# Mutating a nanobody against PqqD

The target is coenzyme PQQ synthesis protein D (PqqD) from Pedobacter sp. BAL39.

Target sequence: MDKIQLSTLIERNPEIMATAIDGEFVMMSIETGKYYGLNNIGSRIWELIEKKSDVTSICHQLTEEYNVIEDECNQQVIELLEQMKAQNIINTY

Starting nanobody, numbered sequentially along the chain: QVQLQESGGGLVQPGGSLRLSCAASGSDKIFDEMGWYRQPPGKQREWVATITSGLRANYADSVKGRFAISRDNAKNTVYLQMNDLKPEDTAVYYCNAERGGLYSWGQGTQVTVSS

Modelled complex:
């Protein structure tokens, strides 16, 4: 199983429908009918990958917007992206 | 993939009790939080209770003192003991689980409180 790295390209799965409620995304897979949600930071990541983006760019933007150490941001972002990949919410290249 | 399966719903008279269960499969990691939401007929989904991996529970005001949430981390399962049920508790109850900012939801189980 390929692991997400800083150079990995992240893209939304187009089969995921998403809408924002109180600043946090609620998402549904058209394929499976399952529902998902993202907290504040996860929702920001979803916005940042509106266009295909590498992990480095996502993390850089987050460190500018939030008071977080770069290494911790990288680790937390990759952890979340791995979970999203496992749920077929994103595609990775 | 994580899958959440609720059970324990049904028809019960006012003042009665039900115990809901929700087992999570497809993950060998424990969730940071597990919880219950409900959707009453014709209304939006509302939060009921959550419990952390450290077993700290929080409740909506409408259910405090009547509902008790618990979890078994070894089984990746969350429970909701519902006592002194009222017609207003009638809803589809959804289990959820959260790790690292991603929430997953179950299919729901119907609870109907009617005389």
């Amino acid at each position: 199983m390929d692991k997400i790295q800083l150079s990995t390209l992240i893209e939304r799965n187009p089969e995921i429908m998403a809408t924002a409620i109180d600043g946090e995304f609620v998402m549904m897979s058209i394929e499976t009918g399952k529902y998902y949600g993202l907290n504040n930071i996860g929702s920001r990541i979803w916005e940042l990958i509106e266009k295909k983006s590498d992990v480095t760019s996502i993390c850089h933007q987050l460190t500018e917007e939030y008071n977080v150490i770069e290494d911790e941001c990288n680790q937390q972002v990759i952890e979340l992206l791995e979970q999203m990949k496992a749920q077929n919410i994103i595609n990775t290249y | 993939q994580v899958q959440l399966q609720e059970s324990g719903g049904g028809l019960v008279q006012p003042g009665g009790s039900l115990r809901l269960s929700c087992a999570a499969s497809g993950s060998d990691k424990i969730f940071d939080e597990m919880g219950w939401y409900r959707q009453p007929p014709g209304k939006q989904r509302e939060w009921v209770a959550t419990i952390t991996s450290g077993l700290r529970a929080n409740y909506a005001d409408s259910v405090k003192g009547r509902f008790a949430i618990s979890r078994d981390n070894a089984k990746n399962t969350v429970y909701l003991q519902m006592n002194d049920l009222k017609p207003e508790d009638t809803a589809v109850y959804y289990c959820n689980a959260e790790r690292g900012g991603l929430y997953s939801w179950g299919q729901g189980t119907q609870v109907t409180v009617s005389s």

All structures and effects on binding are computed estimates, untested by experiment.

## Trial 1

G to I at position 101: predicted binding deteriorates versus the reference, the best design so far, which here is the starting nanobody. G101, in the binder's CDR3 loop, forms a backbone-to-backbone hydrogen bond with target N39. With isoleucine, the complex cannot be modeled reliably. The bond may depend on a close approach or a backbone shape that suits glycine.

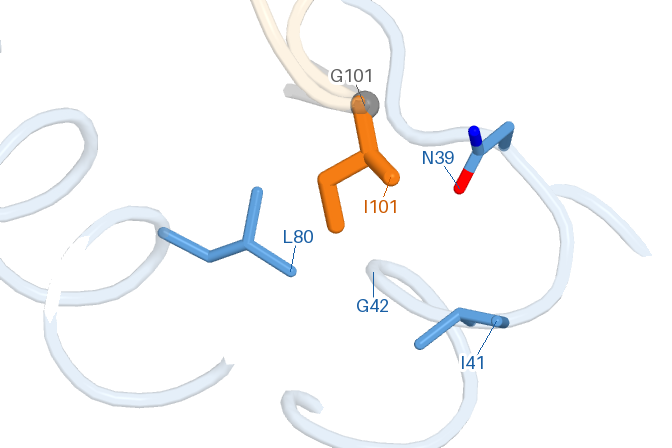
G to I at position 101, with the old side chain gray, the new one orange, and target N39, I41, G42 and L80 blue. In every panel, a dashed line is a polar contact in that particular model; only those that persist from model to model count as bonds in the text.

## Trial 2

Benchmarked against the reference, the variant with G to M at position 100 ranks lower for predicted binding. G100, also in CDR3, only grazes L80 and Q83 on a target helix. Methionine could in principle extend that contact, but the variant has no dependable pose, so the cause of the loss is uncertain.

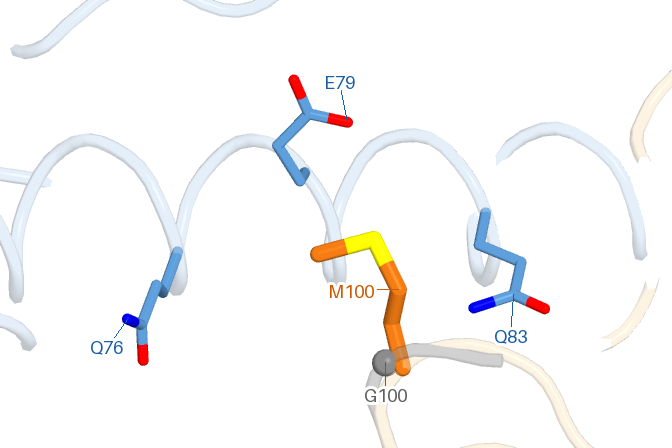
G to M at position 100, with target Q76, E79 and Q83.

## Trial 3

The binder bearing G to W at position 100 is predicted to engage the target less tightly than the reference does. Glycine's light contact with the helix gives way to an uncertain placement of the binder. Tryptophan and methionine are both large, which suggests limited tolerance for bulk here.

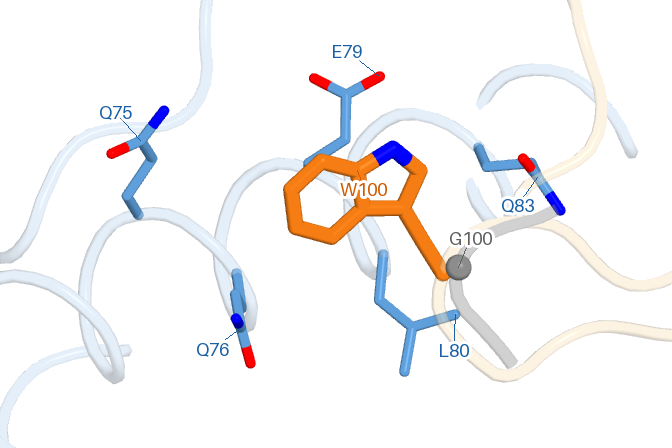
G to W at position 100, with target Q76, E79, L80 and Q83.

## Trial 4

G to Q at position 101: modeled binding weakens relative to the reference. Glutamine can donate and accept hydrogen bonds, yet no reliable pose shows it adding any or keeping the backbone bond to target N39. Polarity alone does not appear to make a side chain acceptable here.

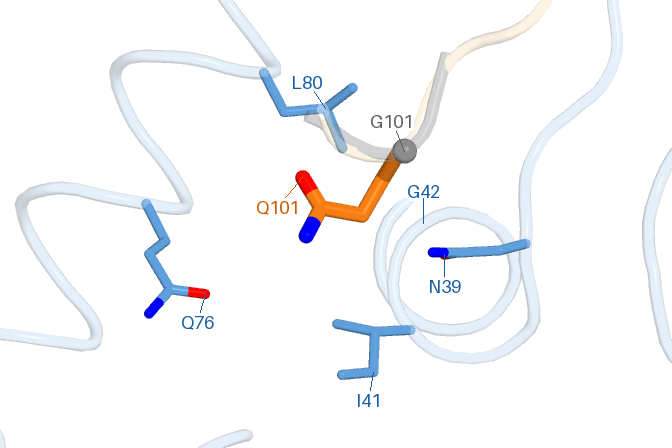
G to Q at position 101, with target N39, I41, G42, Q76 and L80.

## Trial 5

Compared with the reference, the variant with G to L at position 101 ranks lower for computed binding. Its pose is uncertain, leaving the fate of the bond to target N39 unknown. Leucine branches farther from the backbone than isoleucine does, so the branch point is probably not the difficulty. The starting nanobody remains the reference.

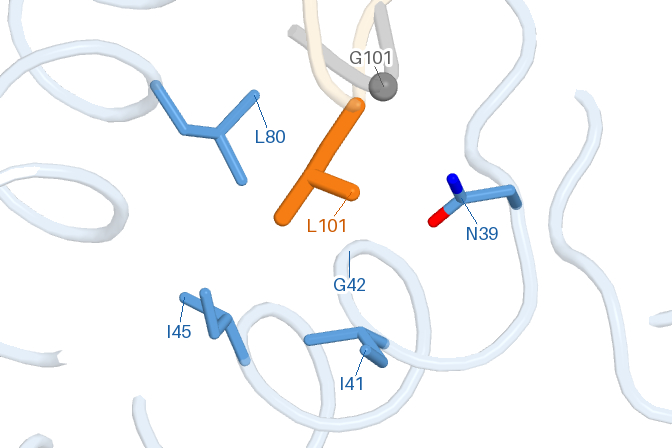
G to L at position 101, with target N39, I41, G42, I45 and L80.

## Trial 6

The binder bearing Y to T at position 103 is expected to engage the target more tightly than the reference does. In CDR3, Y103 forms a backbone-to-backbone hydrogen bond with target G37 and lies against G37, L38 and N39. Threonine keeps the bond but rests against G37 alone.

Losing contacts does not explain a gain. One possibility is that threonine, whose beta-branched side chain favors an extended backbone, steadies the pairing with the target strand. T103 is carried forward in the new reference.

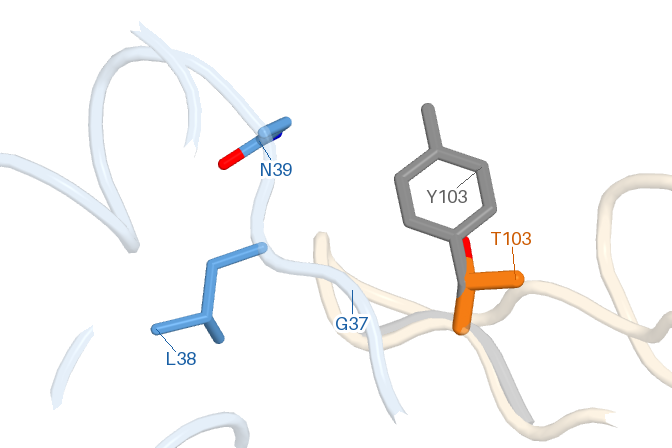
Y to T at position 103, with target G37, L38 and N39.

## Trial 7

T to N at position 103: predicted binding deteriorates sharply versus the reference. Threonine pairs with target G37, whereas the asparagine variant cannot be placed with confidence. The two residues are polar and similar in size, but asparagine is less inclined to form strands, which may account for the loss.

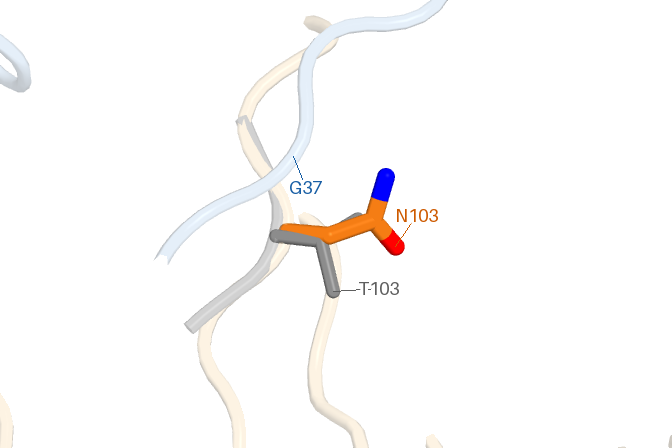
T to N at position 103, with target G37.

## Trial 8

Set against the reference, the variant with G to Y at position 100 ranks far lower for predicted binding. Glycine's faint contact with target L80 and Q83 is replaced by no trustworthy arrangement. As with methionine and tryptophan, bulk is a plausible cause.

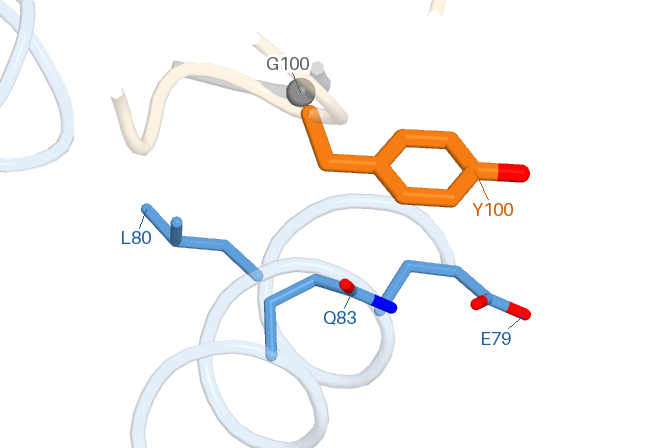
G to Y at position 100, with target E79, L80 and Q83.

## Trial 9

The binder bearing S to L at position 104 is predicted to hold the target far more tightly than the reference does. S104, in CDR3, only brushes target Y35 and Y36. Leucine settles against Y36 on the target strand and Q87 on the helix. Its larger, nonpolar side chain probably buries surface that serine leaves uncovered. L104 joins T103 in the reference.

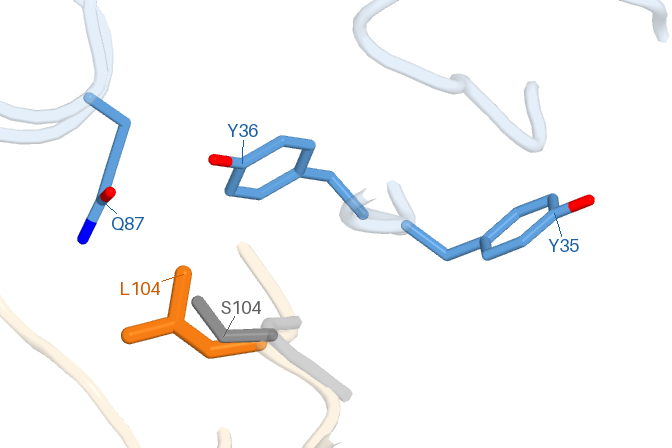
S to L at position 104, with target Y35, Y36 and Q87.

## Trial 10

R to K at position 99: computed binding declines versus the reference. R99, in CDR3, forms a salt bridge with target E79, makes a backbone hydrogen bond to Q83, and lies against both residues. Lysine preserves all of this except the packing against E79. Positive charge therefore seems to be only part of the contribution, with arginine's broad guanidinium group perhaps fitting the helix better.

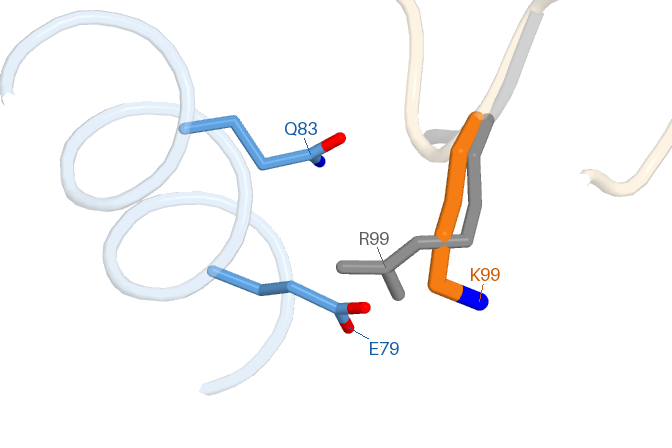
R to K at position 99, with target E79 and Q83.

## Trial 11

Benchmarked against the reference, the variant with G to E at position 101 ranks far lower for modeled binding. No dependable pose remains to show the backbone bond to target N39. Burying a charge could be costly, but uncharged replacements also lose, so the removal of glycine is the likelier common cause.

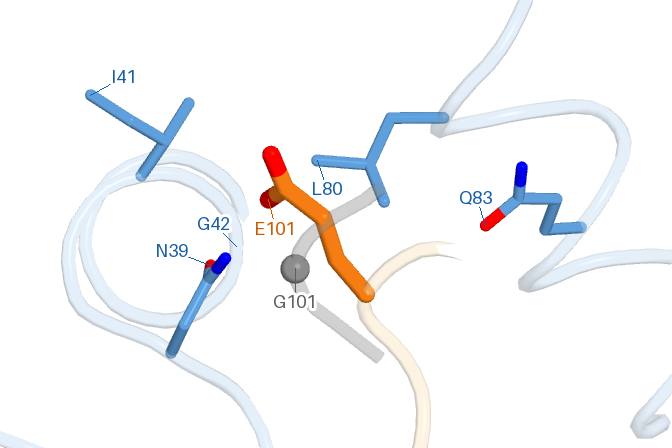
G to E at position 101, with target N39, I41, G42, L80 and Q83.

## Trial 12

The binder bearing G to F at position 101 is expected to engage the target much less tightly than the reference does. The modeled complex is again unreliable. A rigid aromatic ring is presumably hard to accommodate where the binder's backbone approaches target N39.

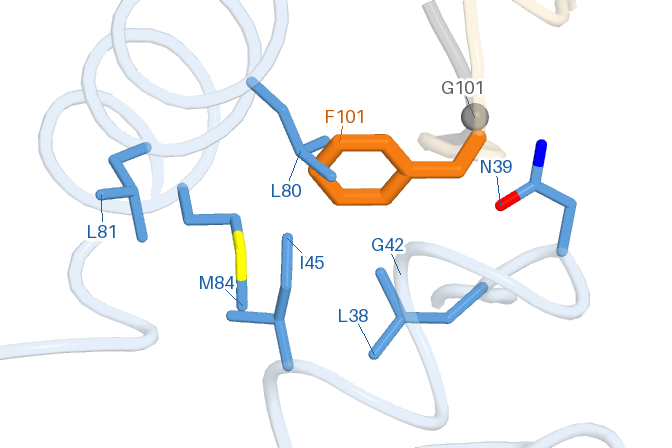
G to F at position 101, laid onto the reference pose, with target L38, N39, I45, L80 and M84.

## Trial 13

T to M at position 103: predicted binding weakens versus the reference. Methionine retains both the backbone hydrogen bond and the packing with target G37, so the contacts do not explain the difference. Threonine's advantage over tyrosine, asparagine and methionine is consistent with a preference for a compact, beta-branched residue.

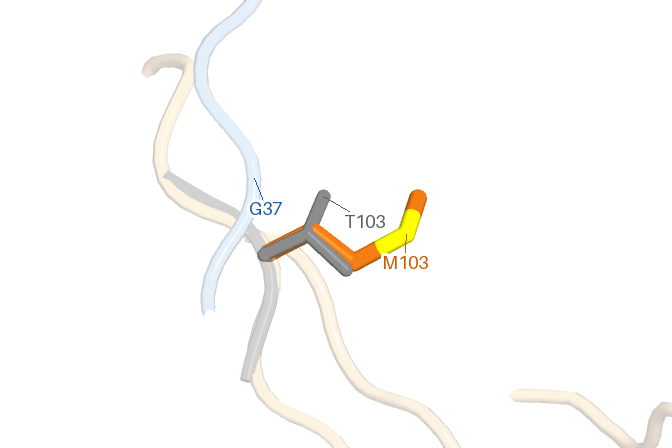
T to M at position 103, with target G37.

## Trial 14

Compared with the reference, the variant with R to Q at position 99 ranks lower for predicted binding. Neutral glutamine keeps the backbone hydrogen bond and packing with target Q83 but loses both the salt bridge and the packing with E79. Lysine and glutamine each give up some contact with E79, which may be why arginine is favored. R99 stays.

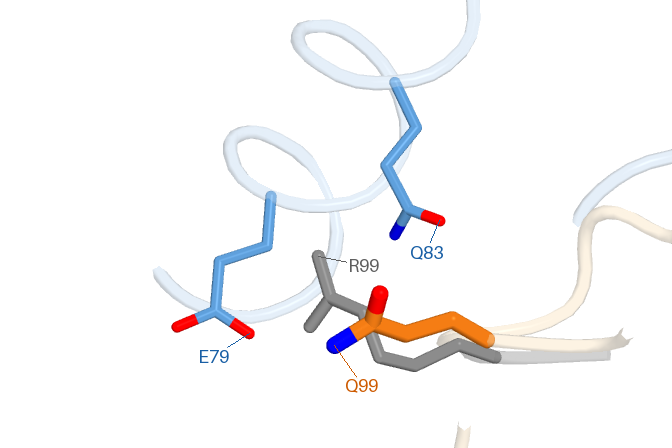
R to Q at position 99, with target E79 and Q83.

## Trial 15

The binder bearing L to Y at position 104 is predicted to engage the target far more tightly than the reference does. Tyrosine keeps leucine's contacts with target Y36 and Q87 and adds a hydrogen bond to Q83. A ring tipped with a hydroxyl seems well suited to this mixed aromatic and polar surface.

The interface also shifts elsewhere. In the binder's framework, Q1 gains a hydrogen bond to target K34 and V2 gains a backbone hydrogen bond to the same residue, while binder L102 loses its packing against target M84. The gain may thus reflect more than the local bond. Y104 is carried forward.

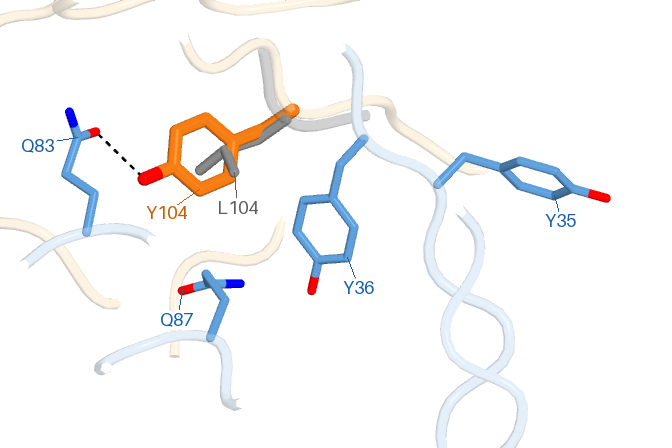
L to Y at position 104, with target Y35, Y36, Q83 and Q87.

## Trial 16

G to T at position 100: predicted binding holds roughly steady versus the reference. Where glycine skims target L80 and Q83, threonine rests against Q76 and E79. A modest side chain apparently fits, although its new contacts bring no clear benefit. The reference keeps G100.

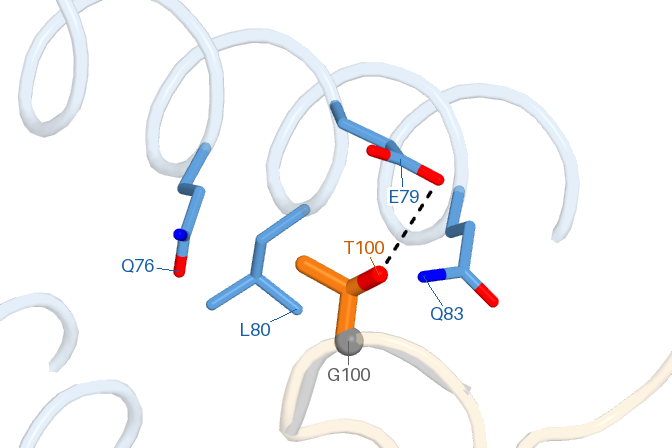
G to T at position 100, with target Q76, E79, L80 and Q83.

## The final design

The best design carries Y to T at position 103 and S to Y at position 104. It ranks far above the starting nanobody for predicted binding, and its interface is modeled with confidence.

Final sequence: QVQLQESGGGLVQPGGSLRLSCAASGSDKIFDEMGWYRQPPGKQREWVATITSGLRANYADSVKGRFAISRDNAKNTVYLQMNDLKPEDTAVYYCNAERGGLTYWGQGTQVTVSS

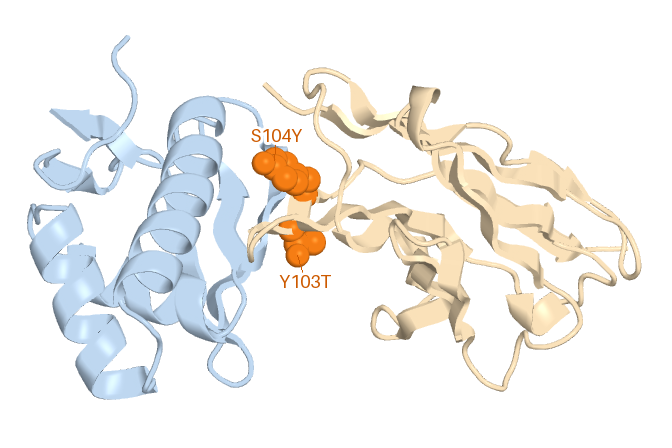
The final complex, with the target pale blue, the binder pale orange, and side chains that differ from the start as orange spheres.

## What this target wants from a binder

The predictions favor a binder that pairs its backbone with a target strand and the adjoining loop. Binder W105, T103 and G101 form backbone hydrogen bonds with target Y35, G37 and N39, respectively. Position 101 does best as glycine, and position 103 as threonine, perhaps because it supports an extended backbone.

Side chains link this segment to the target helix. At position 104, leucine is much better than serine, and tyrosine, which combines packing with a hydrogen bond, is much better again. Position 99 favors arginine, which offers target E79 both charge and packing. Binder L102 lies against target Y36, Q83 and I89, framework W105 covers target Y35 and Y36, and binder Q1 and V2 reach target K34 and Q87. These binder residues are not varied, so their preferences remain unknown.

The predictions argue against replacing G101, whether with a nonpolar, polar or acidic residue, and against large side chains at position 100, where threonine is tolerated. They also disfavor lysine or glutamine at position 99, and tyrosine, methionine or especially asparagine in place of T103.